Designing a nanobody against a YokE-like PH domain

The target was a YokE-like PH domain-containing protein from Bacilli.

Target sequence: MLISKSMINHFTRSFSDEDTVICYADSQTLSGASNKAILIMNHSTLHILFFNVTLSKVIQQVELSFTDFHDETFSNNPFALSSTWSFYIGKSKWRFRIMKKILTLGDMQKEFIIRIQEKIR

Starting nanobody, numbered sequentially rather than by an antibody scheme: EVQLVESGGGLVQPGGSLRLSCAASRFPIGLYLLYWVRQAPGKGLEWVSEIDSIEDTIKYPDSVKGRFTISRDNAKNTLYLQMNSLRPEDTAVYYCAAKALLKVTNPDGKSDYRGQGTLVTVSS

The two are predicted to dock like this:
Amino acid sequence: MLISKSMINHFTRSFSDEDTVICYADSQTLSGASNKAILIMNHSTLHILFFNVTLSKVIQQVELSFTDFHDETFSNNPFALSSTWSFYIGKSKWRFRIMKKILTLGDMQKEFIIRIQEKIR
Amino acid sequence: EVQLVESGGGLVQPGGSLRLSCAASRFPIGLYLLYWVRQAPGKGLEWVSEIDSIEDTIKYPDSVKGRFTISRDNAKNTLYLQMNSLRPEDTAVYYCAAKALLKVTNPDGKSDYRGQGTLVTVSS
């Protein structure tokens, strides 16, 4: 199934805040969760929607507070098509691979990456 | 359905061993406090073991410490309890349970789960 603004809007309309950025990411935070996620970030909170393999259903939603993040890093190789965002909650490492561009999403990936870079500064 | 299902109970002689399994359906267990409780005939629930999936810590009460081992296999979405040196007082229905450690929401709207139990009988 192709990722689109329509698909994302369907699953994220309860988060539609003016200061919210939303992107699609591959999750490498394991433990039986899907590797397919939508990330939703505002000033204080990251919401994560984990999807089934076909991207038709949210199988888990997680809310994380930025005050709990430790050892946060963002790796952005200029020759790569994607960036990597990592952080810890307690001893649990969270890692997301974020494509810099997904054509059907316009500037959503880029705007999310900028927000991560601003947050980490 | 989001659920926990226990298996592996049965009849065993004193000094014997059993391995209980708890399979989780339709929710990833890696964001949960996972634990075992038991209920002996005519008694209340007794906590038996826990594993904190985020802090990576494991705890046991003195009554089972050194004899029981909790573990998990995240790829199989399954929790285990290895019970060694079993005694007649270990006879109980054993339940696995999960409590969300973060603000986690599953499709059914619940954050805590307990299975229906598996009977362990330790008897000559």
């Amino acid at each position: 199934m192709l990722i689109s603004k329509s698909m994302i809007n369907h699953f994220t309309r309860s988060f539609s805040d003016e200061d919210t950025v939303i992107c699609y990411a591959d999750s490498q935070t394991l433990s039986g969760a899907s590797n397919k996620a939508i990330l939703i970030m505002n000033h204080s909170t990251l919401h994560i929607l984990f999807f089934n393999v076909t991207l038709s259903k949210v199988i888990q939603q997680v809310e994380l507070s930025f005050t709990d993040f430790h050892d946060e890093t963002f790796s952005n190789n200029p020759f790569a098509l994607s960036s990597t965002w990592s952080f810890y909650i307690g001893k649990s490492k969270w890692r997301f691979r974020i494509m810099k561009k997904i054509l059907t999403l316009g500037d959503m990936q880029k705007e999310f990456i900028i927000r991560i870079q601003e947050k980490i500064r | 359905e989001v659920q926990l299902v226990e298996s592996g109970g049965g009849l065993v002689q004193p000094g014997g061993s059993l391995r209980l399994s708890c399979a989780a359906s339709r929710f990833p267990i890696g964001l949960y406090l996972l634990y075992w409780v038991r209920q002996a005939p005519g008694k209340g629930l007794e906590w038996v073991s826990e594993i904190d999936s985020i802090e990576d810590t494991i705890k046991y009460p003195d009554s089972v410490k050194g004899r029981f081992t909790i573990s998990r296999d995240n790829a199989k979405n399954t929790l285990y309890l290895q019970m060694n040196s079993l005694r007649p007082e270990d006879t109980a229905v054993y339940y696995c349970a999960a409590k969300a450690l973060l603000k986690v929401t599953n499709p059914d709207g619940k954050s805590d789960y307990r299975g229906q139990g598996t009977l362990v009988t330790v008897s000559s």

All structures and binding changes described here were computed, not measured.

The first design changed binder isoleucine 29 in CDR1 and glutamate 55 in CDR2 to threonine. It was predicted to bind far more loosely than the starting nanobody, the initial reference. Ile29 had made no steady target contact, and Glu55 had only grazed target Gly90 and Lys91. The variant could not be placed reliably, and such sparse contacts did not explain why.

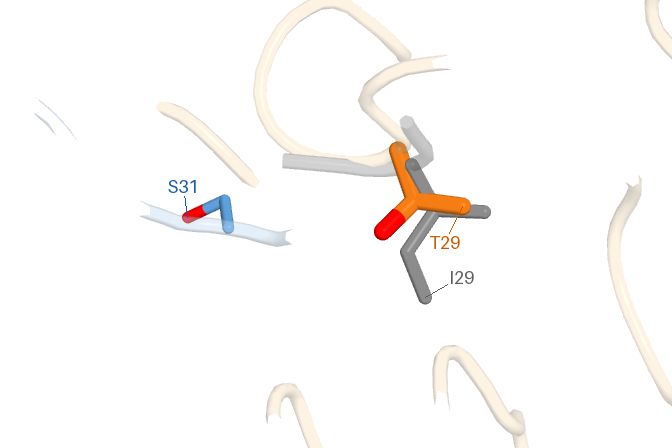
Isoleucine 29 to threonine, overlaid on the earlier pose near target Ser31, with the old side chain gray, the new one orange and target residues blue. Only one of the repeated predictions is pictured each time, with dashes for its possible hydrogen bonds; the text goes by what most predictions agree on, which may be fewer bonds.

The second design changed lysine 103 to arginine and threonine 105 to valine, both in the binder's CDR3. The modelled complex held together far less tightly than the reference. Lys103 and Thr105 had formed backbone hydrogen bonds with Glu63 and Gln61 on a target strand, and Lys103 had also made a salt bridge with Glu63. No dependable pose emerged to show which interaction suffered.

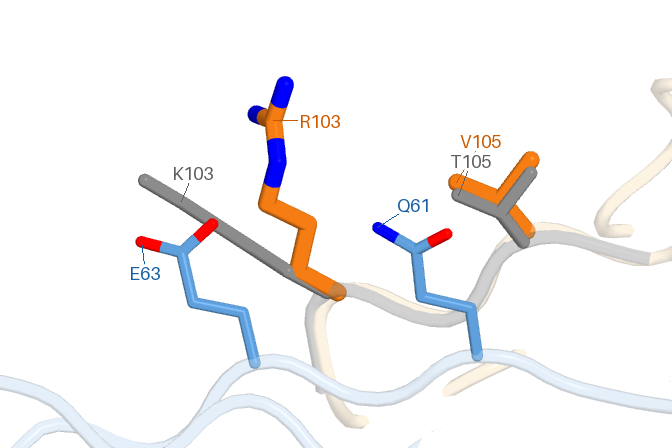
Lysine 103 to arginine and threonine 105 to valine, with target Gln61 and Glu63.

With leucine 102 changed to glycine and asparagine 106 to glutamine in CDR3, affinity was expected to fall sharply. Leu102 had lightly touched a hydrophobic patch of target Val62, Leu64, Ile89 and Trp94, while Asn106 had brushed target Ile59 and Gln60. The new pose was uncertain, but glycine may have uncovered the patch and made the loop too flexible.

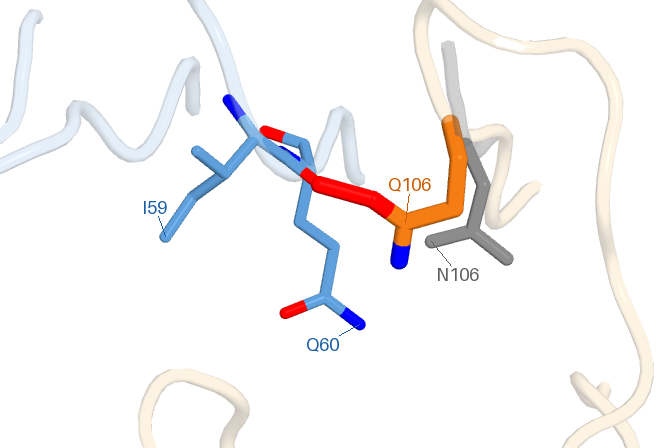
Asparagine 106 to glutamine, with target Ile59 and Gln60.

Changing threonine 105 to isoleucine and proline 107 to alanine strengthened predicted binding. Binder residue 105 kept its backbone hydrogen bond to target Gln61. Ala107 lay against target Ile59, as proline had, and added a backbone hydrogen bond to it, while binder Asn106 gained a hydrogen bond to target Gln60. Alanine has the backbone NH that proline lacks, which may have extended the pairing along the strand, though neither substitution was tested alone. This design became the reference.

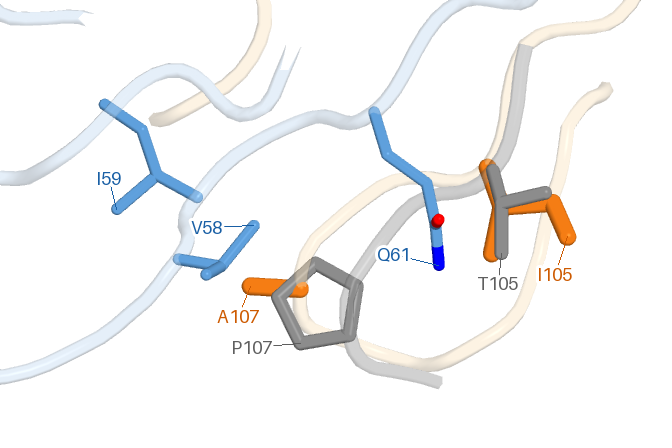
Proline 107 to alanine and threonine 105 to isoleucine, with target Val58, Ile59 and Gln61.

The next changes were arginine 26 to tyrosine in CDR1 and leucine 102 to proline in CDR3. The predicted effect was a much looser hold on the target. Arg26 had lacked a steady partner, but Leu102 had rested against target Leu64. Proline may have lost that contact and distorted the neighboring backbone, although the variant gave no trustworthy pose to confirm this.

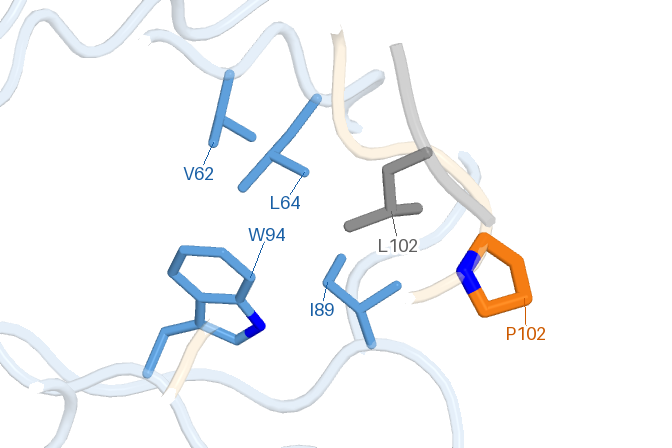
Leucine 102 to proline, with target Val62, Leu64, Ile89 and Trp94.

Grafting two substitutions, proline 28 to leucine and leucine 102 to alanine, onto the reference greatly loosened its modelled grip. In CDR1, Pro28 had nestled against target Ala33 and Gln60, whereas leucine met target Leu30 and Phe50. Binder Ala102 lost the contact with target Leu64, presumably because a methyl group could not reach it.

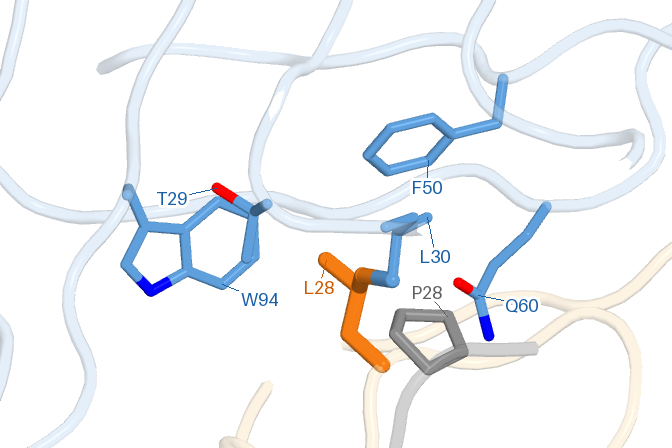
Proline 28 to leucine, with the old binder overlaid on the new pose near target Leu30, Phe50 and Gln60.

The seventh design changed glycine 30 to alanine and lysine 103 to arginine, and was predicted to be a far looser binder than the reference. Binder residue 30 lost its faint contact with target Ser31, while Arg103 preserved the hydrogen bond, packing and salt bridge with target Glu63. The contacts explained little, though both designs containing Arg103 had fared badly.

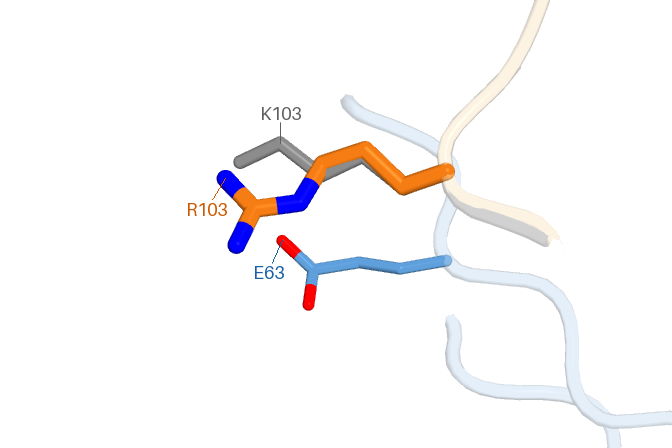
Lysine 103 to arginine, with target Glu63.

The eighth design changed isoleucine 105 to glutamine and alanine 107 to isoleucine. Its computed complex was far less tight than that of the reference. The two binder positions kept their backbone hydrogen bonds to target Gln61 and Ile59, and Ile107 still leaned on Ile59. The contacts therefore did not account for the loss.

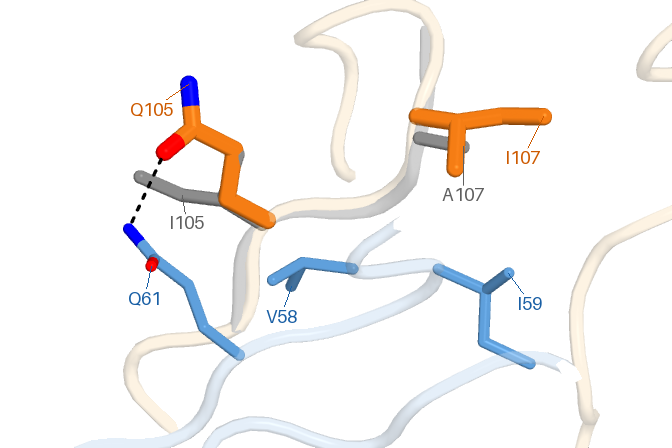
Alanine 107 to isoleucine and isoleucine 105 to glutamine, with target Val58, Ile59 and Gln61.

When binder tyrosine 32 was changed to arginine and glutamate 55 to asparagine, expected affinity dropped steeply. Tyr32 had only skimmed target Gln60, and Glu55 target Gly90 and Lys91. Both substitutions made the binder more positive, which might be unfavorable near Lys91, but the variant's position was too uncertain to tell.

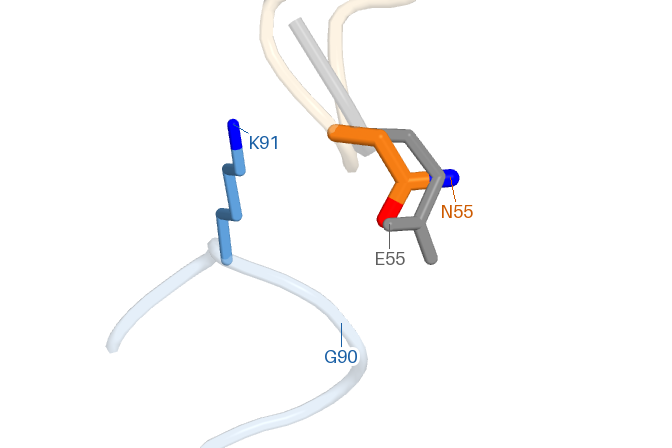
Glutamate 55 to asparagine, with target Gly90 and Lys91.

Changing proline 28 to glutamate and glutamate 55 to serine greatly weakened predicted binding. Binder Glu28 traded proline's packing for hydrogen bonds to target Ser31 and Gln60, and Ser55 made no lasting contact. Target Lys91 gained a salt bridge with binder Asp56 but lost its backbone hydrogen bond to binder Ile54, and binder Arg26 approached the like-charged target Lys57. The new polar bonds apparently did not repay these costs.

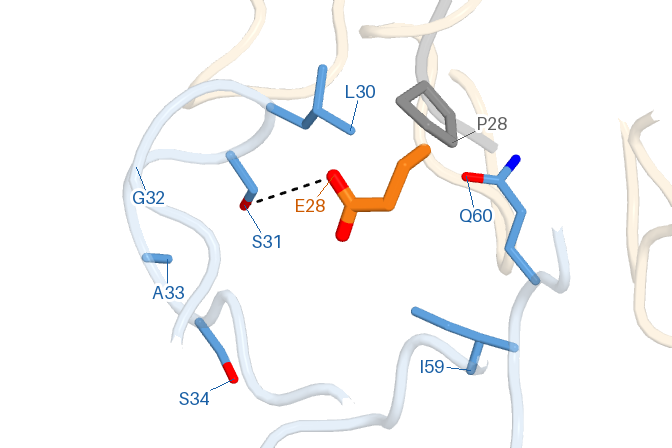
Proline 28 to glutamate, with target Ser31, Ala33, Gln60 and their neighbors.

Valine 104 was next changed to tyrosine and isoleucine 105 to valine. The modelled hold on the target became far looser. Binder Val104 had fitted against target Gln60 and Val62, whose side chains lie on the same face of the strand. An aromatic ring may have been too large for that site, although no convincing pose was found.

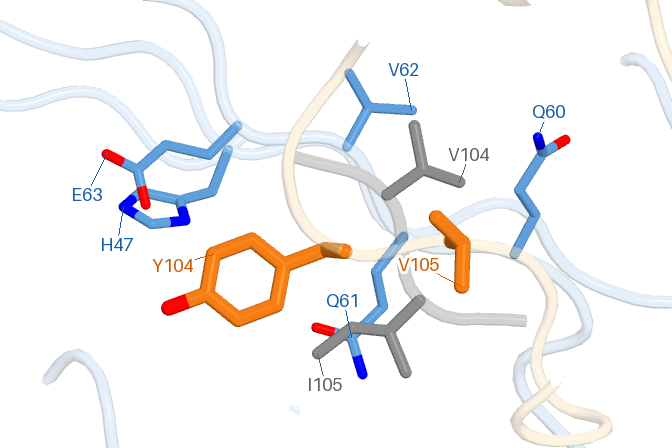
Valine 104 to tyrosine and isoleucine 105 to valine, with target His47 and Gln60 through Glu63.

Introducing glycine 30 to histidine and isoleucine 105 to threonine into the reference loosened its predicted grip considerably. Binder His30 grazed target Leu30 and Ser92 instead of Ser31, Thr105 kept the backbone bond to target Gln61, and binder Asp56 gained contact with target Lys91. These contacts offered no clear cause. Together with the earlier alanine design, the result hinted that CDR1 needed glycine at position 30.

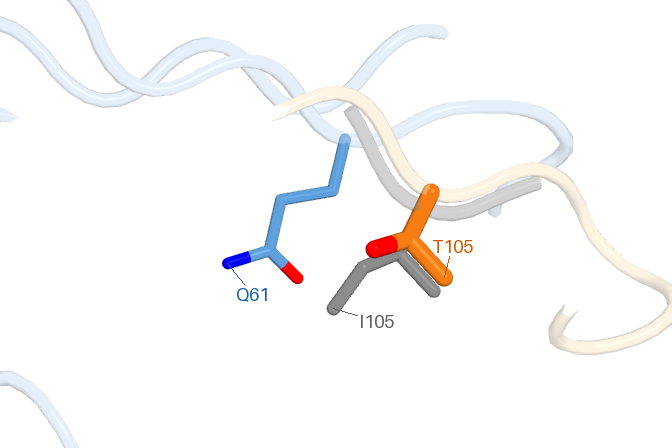
Isoleucine 105 to threonine, with target Gln61.

The thirteenth design changed valine 104 to isoleucine and isoleucine 105 to threonine. It was predicted to bind more tightly, and it became the reference. Binder Ile104 met target Gln60 and Val62 as valine had, perhaps filling the site better with its extra carbon, and Thr105 kept its backbone bond. Binder Pro28 gained a hydrogen bond through its backbone to target Gln60, and binder Asp56 settled against target Lys91, although Ala107 now only brushed the target. Because Thr105 appeared here too, His30 was the likelier cause of the preceding loss.

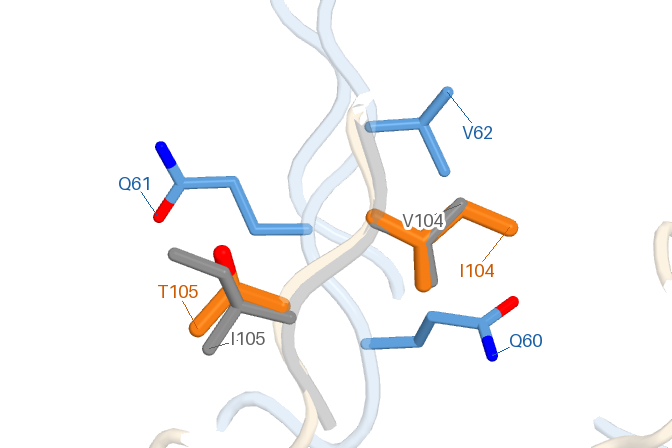
Valine 104 to isoleucine and isoleucine 105 to threonine, with target Gln60, Gln61 and Val62.

The fourteenth design changed isoleucine 104 to asparagine and alanine 107 to tryptophan, and its modelled complex was much weaker than the new reference. Binder Ile104 had covered target Gln60 and Val62, while Ala107 had lain loosely beside target Lys57, Val58 and Ile59. No reliable pose resulted. Polar asparagine may have suited Val62 poorly, or tryptophan may have lacked room.

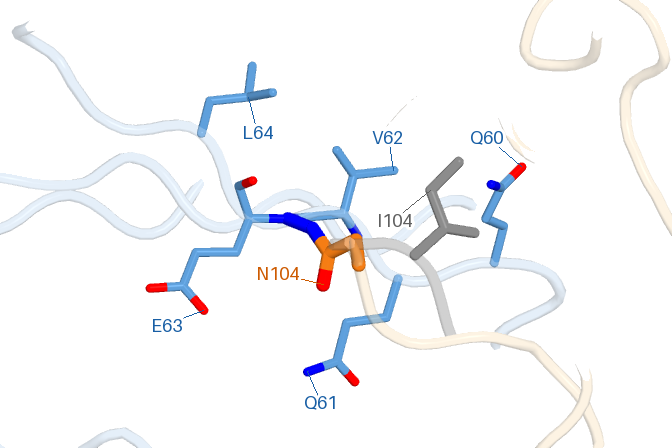
Isoleucine 104 to asparagine, with target Gln60 through Leu64.

With proline 28 changed to phenylalanine and lysine 99 to arginine, affinity was expected to decrease greatly. Binder Phe28 spread across target Leu30, Ala33, Ser34, Phe50 and Ile59 but gave up proline's contacts with Gln60, and binder Asp56 lost its packing against target Lys91. Binder residue 99 had no steady contact before or after. Touching more of the target did not make a better design.

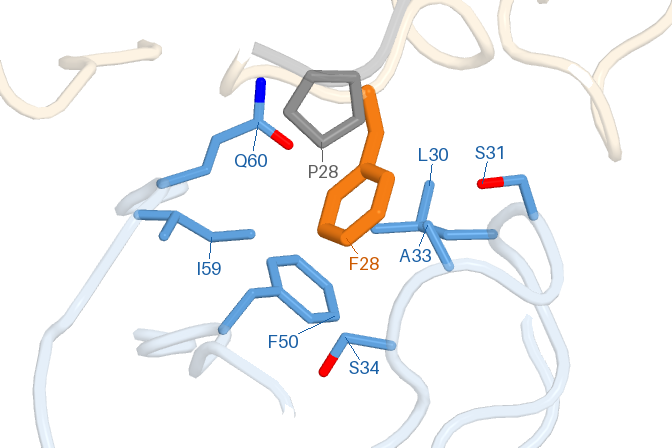
Proline 28 to phenylalanine, with target Leu30, Ala33, Ser34, Phe50, Ile59 and Gln60.

Changing glutamate 55 to glutamine and lysine 103 to methionine severely weakened computed binding. Binder Gln55 remained at the fringe, near target Gly90 and Lys91. Met103 retained the backbone bond and packing with target Glu63 but could not form the salt bridge, suggesting that the charge mattered. Elsewhere in the binder, Ile54 gained packing against target Ser92, while Pro28 lost its hydrogen bond and Asp56 its packing.

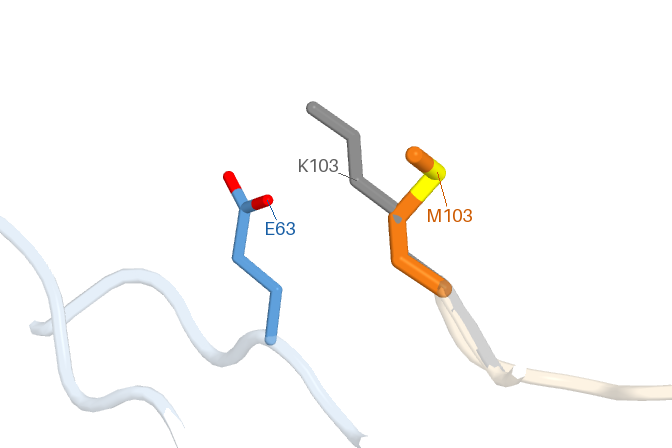
Lysine 103 to methionine, with target Glu63.

The changes in the seventeenth design were proline 28 to glutamate and leucine 31 to serine. The predicted effect was a looser hold. Binder Glu28 lay against target Gly32 and Ala33 but left Gln60, and the small, polar serine scarcely reached target Trp94, which leucine had covered. Binder Ile54 lost its backbone bond to target Ser92, and binder Asp56 its packing. Renewed contact between binder Ala107 and target Ile59 apparently did not compensate.

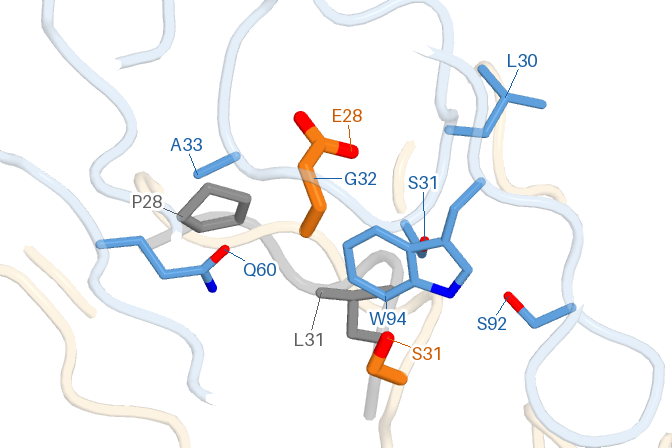
Proline 28 to glutamate and leucine 31 to serine, with target Gly32, Ala33, Gln60, Trp94 and nearby residues.

The thirteenth design was the best overall and was predicted to bind far better than the starting nanobody, with moderate confidence in its interface. Its net substitutions were valine 104 to isoleucine and proline 107 to alanine.

Final sequence: EVQLVESGGGLVQPGGSLRLSCAASRFPIGLYLLYWVRQAPGKGLEWVSEIDSIEDTIKYPDSVKGRFTISRDNAKNTLYLQMNSLRPEDTAVYYCAAKALLKITNADGKSDYRGQGTLVTVSS

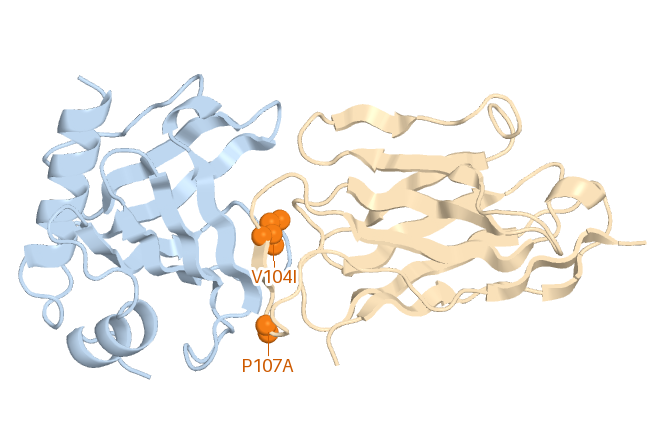
The final complex, with the target pale blue, the binder pale orange and its substituted side chains, Ile104 and Ala107, as orange spheres.

The predictions favored a binder whose CDR3 paired with the target strand, through backbone bonds from positions 103 and 105 to target Glu63 and Gln61. Along that stretch they favored leucine at 102 against target Val62, Leu64 and Trp94, lysine at 103 for the salt bridge, and a medium-sized aliphatic residue at 104. Threonine or isoleucine served at 105, asparagine at 106 bonded to target Gln60, and a small alanine suited 107. Outside CDR3, the favored binder kept Pro28 against target Ala33 and Gln60, glycine at 30, Leu31 on target Trp94, and Ile54 against target Ile89 with backbone bonds to Lys91 and Ser92.

The predictions disfavored designs that replaced binder Pro28, Gly30, Glu55, Leu102 or Lys103, put an aromatic or polar residue at 104, or added bulk at 107. Because substitutions always came in pairs, each of these preferences remained an inference.